Scientist: The target is the DUF1844 domain-containing protein from Bacteria candidate phyla: MAEPPEEAFRITDRRRREDDAPPGRDAAPPTQVPPPPDVLPPPTTSPQPSLVDLFMMLASEAVVALGDAPDPATGQRQRVLPHAAEVIDLLLLLRAKTEGNRTVEESQILDELLYDLQLRYVRATKSAG

The starting minibinder is: DIFKIIAARGGSAEYLKIRLIEFLENFYKQYPGYLSPTDRKIIIVMILLLATSDLSEEELEIIIRVMRRIIEKVERIVKKAEQQ

Predicted complex (target, then binder):
Amino acid sequence: MAEPPEEAFRITDRRRREDDAPPGRDAAPPTQVPPPPDVLPPPTTSPQPSLVDLFMMLASEAVVALGDAPDPATGQRQRVLPHAAEVIDLLLLLRAKTEGNRTVEESQILDELLYDLQLRYVRATKSAG
Amino acid sequence: DIFKIIAARGGSAEYLKIRLIEFLENFYKQYPGYLSPTDRKIIIVMILLLATSDLSEEELEIIIRVMRRIIEKVERIVKKAEQQ
């Protein structure tokens, strides 16, 4: 009894119910389909909100509270160290709660932001003397 | 208000998280003209953390402190507007 190889079928036509053909069990899902251009318009690969956007927003608020940038609402620089510490703590909390859910790039940006903010905070506490 | 939320912590952390989310959402809606764009985004971050994460009591205190700062800022702006 010979087992014929029957993998040679062309899917050039419309759907035909060929129940006599063995099922192609492994070709079911095309793993990667490039998105068609006509469905493109909201493709910002990160939906709102991106983790980097959140990190940058919190870092910006901390820099303003440190007095290292002007407050966008007033145009004035004002150092409020307790507020800076609170925002840095919130950013540290966000780091802890997103652990395992960040890309390498997102983690690198976050660690760099926190290092910079903590250094600025220490400087701000010493400039009081 | 905020002290009532803290006192309700005796119920459960899950209940406290729900009450904080409701408070932040209502505060966000009640004072749209008095919140800076950054403070609005910080409120959204706090709501996301509360809704998606298990937070210890110490971590909830961080949320409450940031929330208190924003409330005090808005109250000062409202008081100045009322004195005009």
């Amino acid at each position: 009894m010979a087992e014929p190889p029957e993998e040679a079928f062309r899917i050039t036509d419309r759907r035909r119910r060929e129940d006599d053909a063995p099922p192609g069990r492994d070709a079911a899902p095309p793993t990667q389909v490039p998105p068609p251009p006509d469905v493109l318009p909201p493709p910002t690969t990160s939906p709102q909100p991106s983790l980097v956007d959140l990190f940058m927003m919190l870092a910006s608020e901390a820099v303003v509270a440190l007095g290292d940038a002007p407050d966008p609402a007033t145009g004035q620089r004002q150092r409020v160290l307790p507020h800076a510490a609170e925002v840095i703590d919130l950013l540290l909390l966000l780091r802890a709660k997103t652990e395992g859910n960040r890309t390498v790039e997102e983690s690198q940006i976050l660690d760099e932001l926190l290092y910079d903010l903590q250094l600025r905070y220490v400087r701000a506490t010493k400039s009081a003397g | 208000d905020i002290f009532k939320i803290i006192a309700a912590r005796g119920g459960s952390a899950e209940y406290l998280k729900i009450r904080l989310i409701e408070f932040l959402e209502n505060f966000y809606k009640q004072y749209p003209g008095y919140l800076s764009p950054t403070d609005r985004k910080i409120i959204i971050v706090m709501i996301l953390l509360l809704a998606t994460s298990d937070l210890s009591e110490e971590e909830l205190e961080i949320i409450i402190r940031v929330m208190r700062r924003i409330i005090e800022k808005v109250e000062r702006i409202v008081k100045k507007a009322e004195q005009q």

Colleague: All structures and effects on binding here are computed from a model's assessment of the interface, not measured.

Scientist: Would L48G with R69M help or hurt the interaction?

Colleague: Neither, the predictions say. Binder position 48 makes no lasting contact either way. Arg69 forms salt bridges with the target's Glu61 and Glu86 and touches His83; methionine gives up the bridges but touches His83 and Val87. The binder's Lys73 now pairs with Glu61, and its Ile62 reaches Leu93, perhaps compensating. The starting design remains the reference.

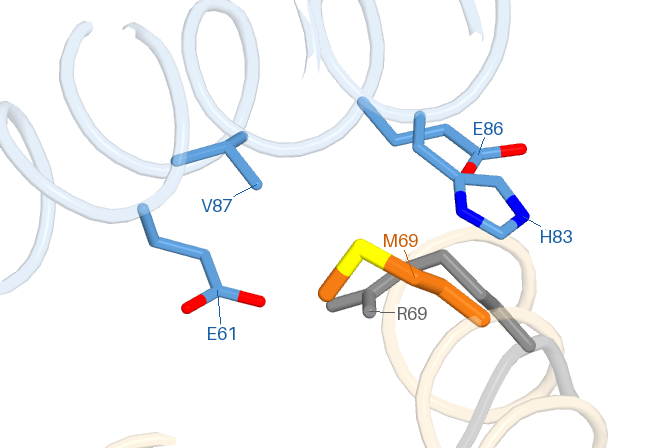
R69M near target Glu61, His83, Glu86 and Val87, with the old side chain gray, the new one orange and target residues blue. These views use one predicted model apiece and draw its polar contacts as dashes; the text goes by what most predictions agree on, which may be fewer bonds.

Scientist: Say whether E59Q with I62M raises binding.

Colleague: It doesn't; predicted binding falls sharply. In the binder's fourth helix, Glu59 lies against the target's Leu93 and forms a salt bridge with Lys97, while Ile62 touches Asp89 and Leu90. Neutral glutamine cannot keep that bridge, but the mutant has no reliable placement, and either change could be responsible.

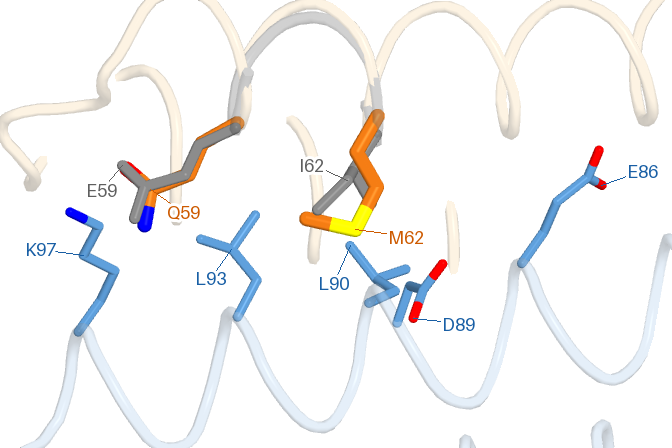
I62M and E59Q overlaid on the reference pose, near target Asp89, Leu90, Leu93 and Lys97.

Scientist: Should D54W with I62M go into the affinity-maturation round?

Colleague: No; the pair is predicted to undermine binding badly. The binder's loop residue Asp54 hydrogen-bonds through its backbone to the target's Lys97, and the mutant's position is too uncertain to trace new contacts. I62M recurs, so flexible methionine may replace branched isoleucine poorly, though bulky tryptophan could also disturb the loop.

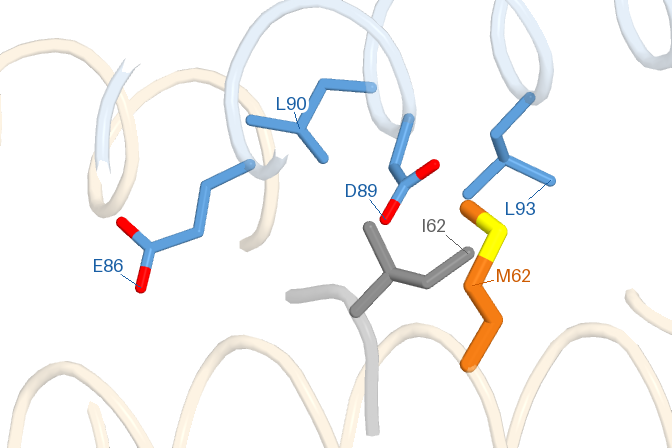
I62M beside target Glu86, Asp89, Leu90 and Leu93.

Scientist: Does binding get worse or better with E59R and I62M?

Colleague: Much worse, the model predicts, with no dependable binding arrangement. Arginine would put a positive charge by the target's Lys97, plausibly turning attraction into repulsion. With I62M present again, the effects can't be separated.

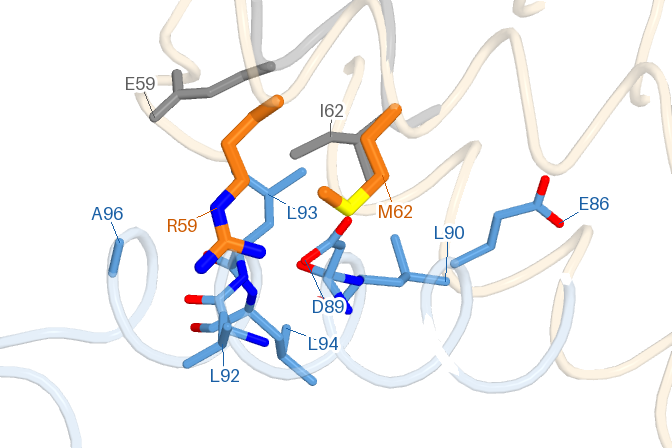
I62M and E59R overlaid on the reference pose, near target Asp89, Leu90, Leu93 and Leu94.

Scientist: Imagine a mutant differing from the reference only by K41I and E59M. How would its affinity compare?

Colleague: Far lower predicted affinity, and no convincing fit. Lys41, in the binder's third helix, normally touches the target's Met57. Here the binder keeps Ile62 but loses Glu59's charge, which hints that the salt bridge matters, although K41I may contribute.

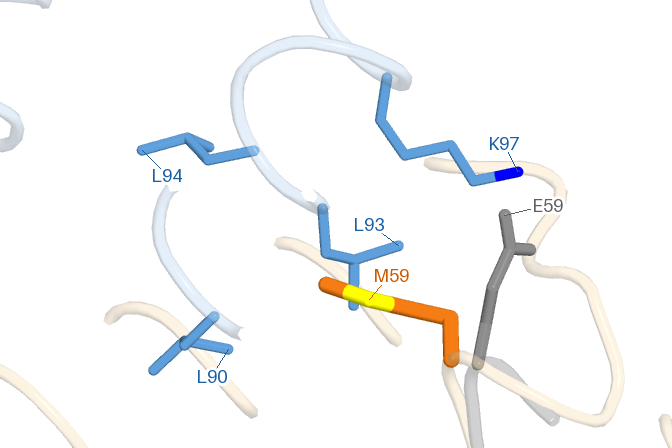
E59M overlaid on the reference pose, near target Leu90, Leu93, Leu94 and Lys97.

Scientist: Would E59I with R65H help or hurt?

Colleague: Hurt considerably, by prediction. The binder's Arg65 normally rests against the target's Glu86, and this mutant cannot be placed with confidence. Isoleucine might suit the target's Leu93, but it offers Lys97 no charge partner. The reference stands.

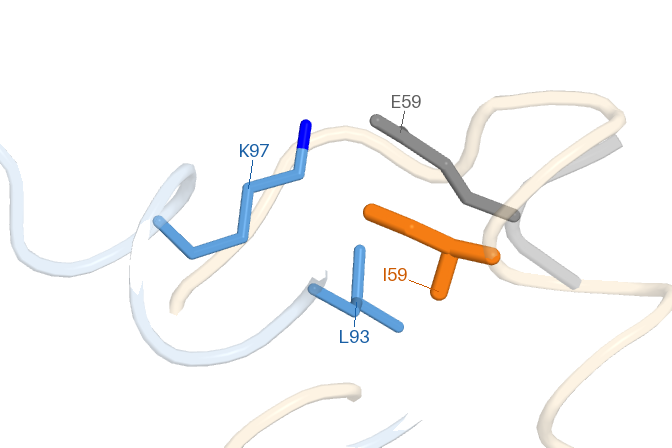
E59I overlaid on the reference pose, near target Leu93 and Lys97.

Scientist: Say whether R69Y raises binding.

Colleague: It does, in the model. The binder trades its salt bridges to the target's Glu61 and Glu86 for tyrosine contacts with Val80 and His83. Methionine, alongside L48G, brought no gain here, so a broad aromatic ring may cover this patch better than a flexible chain. This becomes the reference.

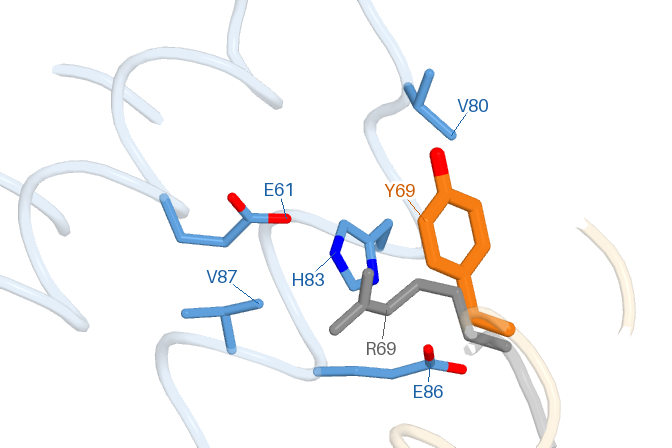
R69Y among target Glu61, Val80, His83, Glu86 and Val87.

Scientist: Should I42M with A51E go into the maturation round?

Colleague: Yes; they are predicted to boost binding, and both join the reference. The binder's Met42 touches the target's Met57 and Glu61, just as isoleucine does, and position 51 has no consistent contact before or after. The contacts don't explain the gain or show which change supplies it.

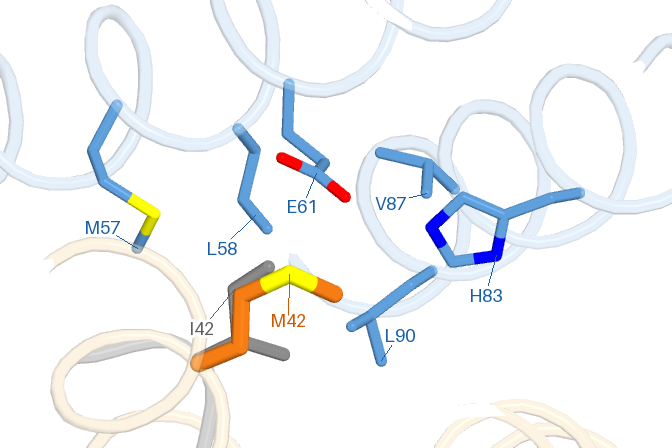
I42M near target Met57, Leu58, Glu61 and His83.

Scientist: Is binding worse or better with T38Y?

Colleague: Worse, according to the prediction. The binder's Thr38 sits against the target's Glu61, whereas tyrosine meets Pro72 instead. The ring may be too large for threonine's spot, and a new contact between binder Met42 and target Leu58 apparently doesn't compensate. Thr38 stays.

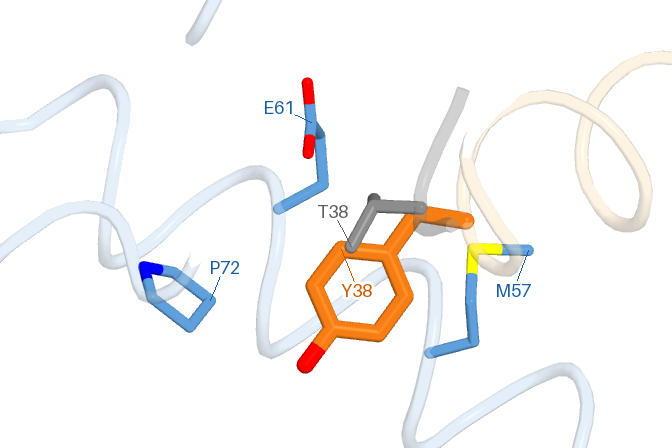
T38Y with target Met57, Glu61 and Pro72.

Scientist: Imagine adding only K41Y and D54P. How would affinity compare with the reference?

Colleague: Higher predicted affinity, so both carry forward. The binder's Lys41 touches only the target's Met57, while tyrosine spreads across Pro49, Asp53, Leu54 and Met57, a largely nonpolar surface. Binder Pro54 keeps the backbone hydrogen bond to Lys97 and may stiffen the loop. As the binder shifts, its Thr38 touches Met57 and hydrogen-bonds to Glu61, and its Met42 reaches Leu58. Neither change can take sole credit.

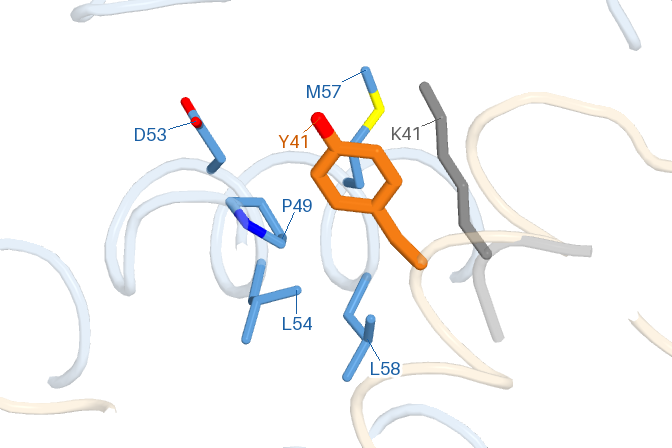
K41Y beside target Pro49, Asp53, Leu54 and Met57.

Scientist: Would I62A with R65P help or hurt?

Colleague: The model expects them to hurt severely and finds no trustworthy placement. Alanine removes most of the side chain that meets the target's Asp89 and Leu90. Proline replaces the arginine next to the target's Glu86 and could kink the binder's helix. Either might be enough.

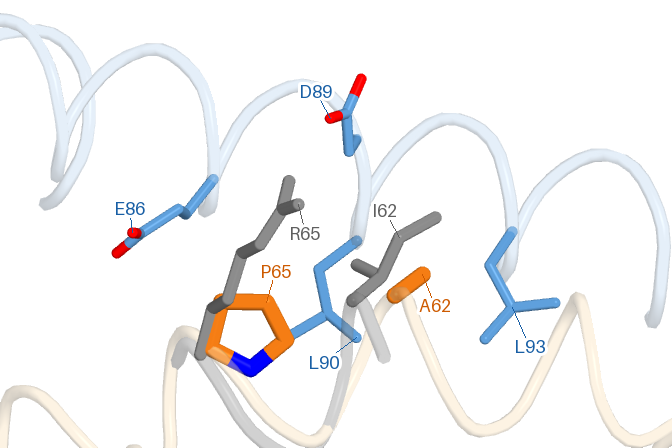
I62A and R65P opposite target Glu86, Asp89, Leu90 and Leu93.

Scientist: Say whether L49Q raises binding.

Colleague: It doesn't; this single change lowers predicted binding drastically and leaves the binder's position uncertain. Its Leu49 nestles against the target's Leu93, Leu94 and Lys97. Burying a polar amide among those leucines is probably costly, so Leu49 stays.

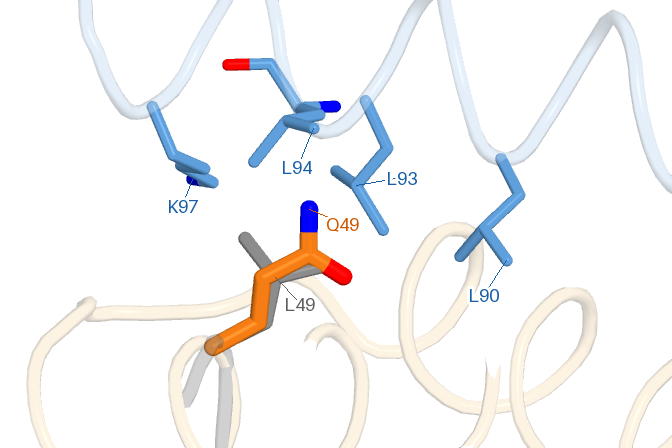
L49Q overlaid on the reference pose, near target Leu90, Leu93, Leu94 and Lys97.

Scientist: Should F3V with R65H go into the maturation round?

Colleague: Optional; predicted binding is about the same, and the reference stands. Valine loses the contact that Phe3, in the binder's first helix, makes with the target's Gln48. Histidine touches the target's Glu86 as arginine does. Since R65H is tolerated here, E59I looks the likelier cause of their earlier joint loss.

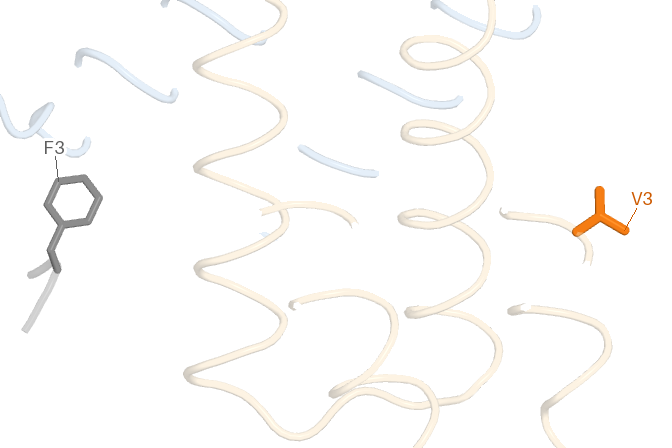
F3V with the old binder overlaid on the new pose, and no target residue close enough to draw.

Scientist: Does D39Y make binding worse or better?

Colleague: Neither, by prediction, so it is left out. Tyrosine removes the binder's negative charge near the target's Glu61 and rests against that residue. The binder shifts, and its Lys73 gains a salt bridge with Asp71, but its Thr38 loses the hydrogen bond to Glu61, Ile44 leaves Pro49, and Val45 leaves Leu90. Gains and losses may cancel.

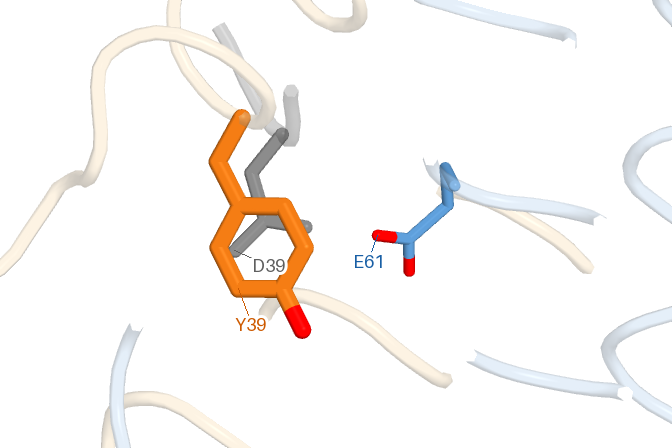
D39Y next to target Glu61.

Scientist: Imagine a mutant with only S36T. How would its affinity compare?

Colleague: Comparable predicted affinity. Neither serine nor threonine in this binder loop holds onto the target, so the extra methyl group probably has little to do. Ser36 stays.

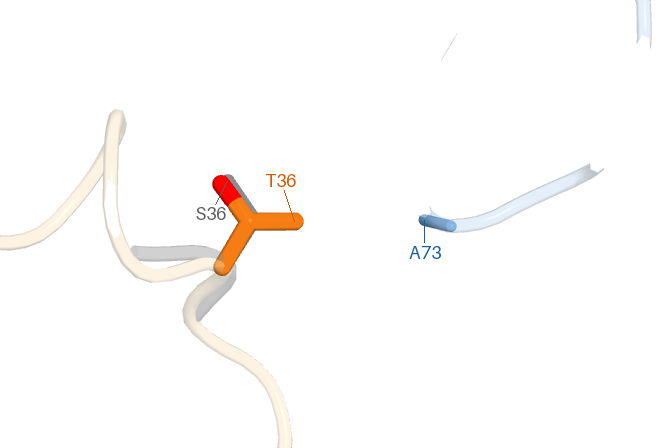
S36T near target Ala73, with the old binder overlaid on the new pose.

Scientist: Would I44F help or hurt?

Colleague: Help, the predictions say. The binder's Ile44 touches only the target's Pro49; phenylalanine reaches Pro41, Pro49 and Leu54. Aromatic rings sit well against prolines and leucines, which may explain the gain, even though the binder shifts and its Met42 loses touch with Leu58. This is the new reference.

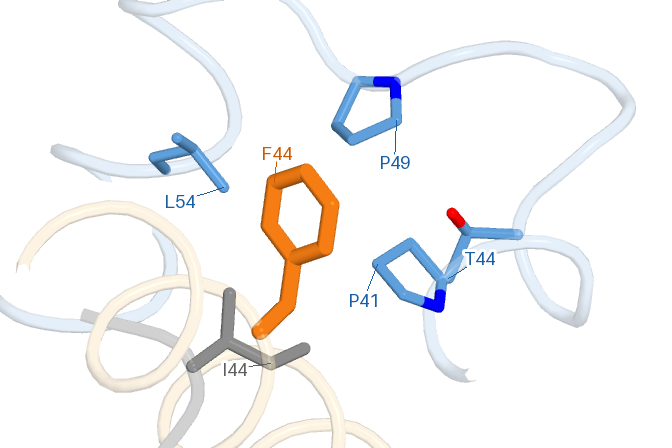
I44F among target Pro41, Thr44, Pro49 and Leu54.

Scientist: Say whether V45A with I47L raises binding.

Colleague: It does, by prediction, and both are kept. The binder's Val45 touches the target's Leu54, Leu58, Leu90 and Leu94; alanine retains only Leu54 and Leu94. Position 47 has no persistent contact either way. The binder resettles, its Met42 regaining Leu58 and its Ile62 losing Leu90. A smaller side chain may let the helix seat better, but the contacts alone don't explain the gain, and I47L could contribute.

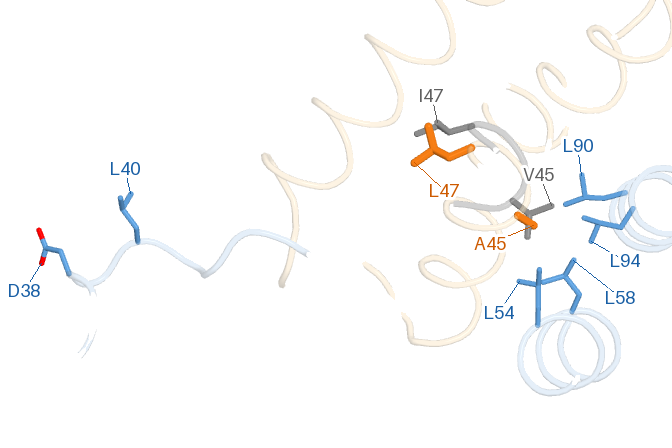
V45A and I47L with target Leu54, Leu58, Leu90 and Leu94.

Scientist: Should K29R go into the maturation round?

Colleague: Optional; predicted binding is essentially unaffected, so Lys29 stays. This position in the binder's second helix keeps its positive charge and has no regular target contact with either residue. The binder shifts, and its Ala45 loses contact with the target's Leu94, without evident cost.

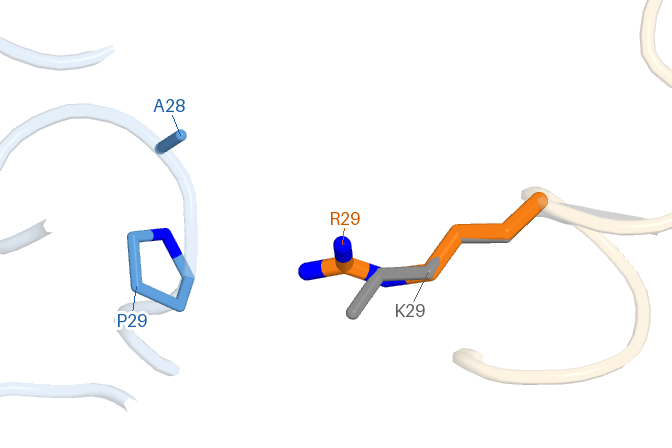
K29R near target Ala28 and Pro29, with the old binder overlaid on the new pose.

Scientist: Which design is best overall?

Colleague: The one carrying K41Y, I42M, I44F, V45A, I47L, A51E, D54P and R69Y. It is predicted to bind far better than the start, with a confidently modelled interface: DIFKIIAARGGSAEYLKIRLIEFLENFYKQYPGYLSPTDRYMIFAMLLLLETSPLSEEELEIIIRVMRYIIEKVERIVKKAEQQ

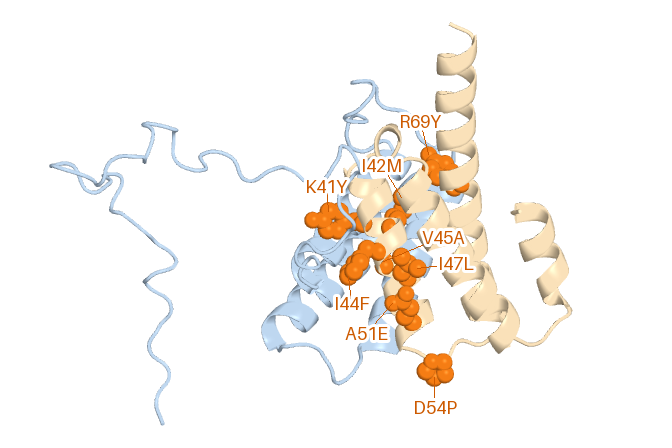
The final complex, with the target pale blue, the binder pale orange and side chains that differ from the start as orange spheres.

Scientist: What does this target want from a binder?

Colleague: The predictions favor nonpolar side chains from the binder's third and fourth helices against the target's leucine-rich face. Binder Leu49 appears essential beside Leu93 and Leu94, supported by Met46 and Val66 on Leu90, and Leu55 and Ile63 on Leu93. Aromatic rings suit binder positions 44, near Pro49 and Leu54, and 69, near His83. Tyr41, Met42 and a small Ala45 also belong to the favored design, though each arrives with another change.

The predictions also favor giving the target's Lys97 a salt bridge from binder Glu59 and a backbone hydrogen bond from position 54, and keeping compact Thr38 beside the target's Glu61. They argue against a polar residue at binder position 49, a bulky ring at 38 and, less certainly, proline at 65. Every mutant replacing Glu59 or Ile62 is predicted to bind far worse, so both are worth keeping, although neither is ever changed alone.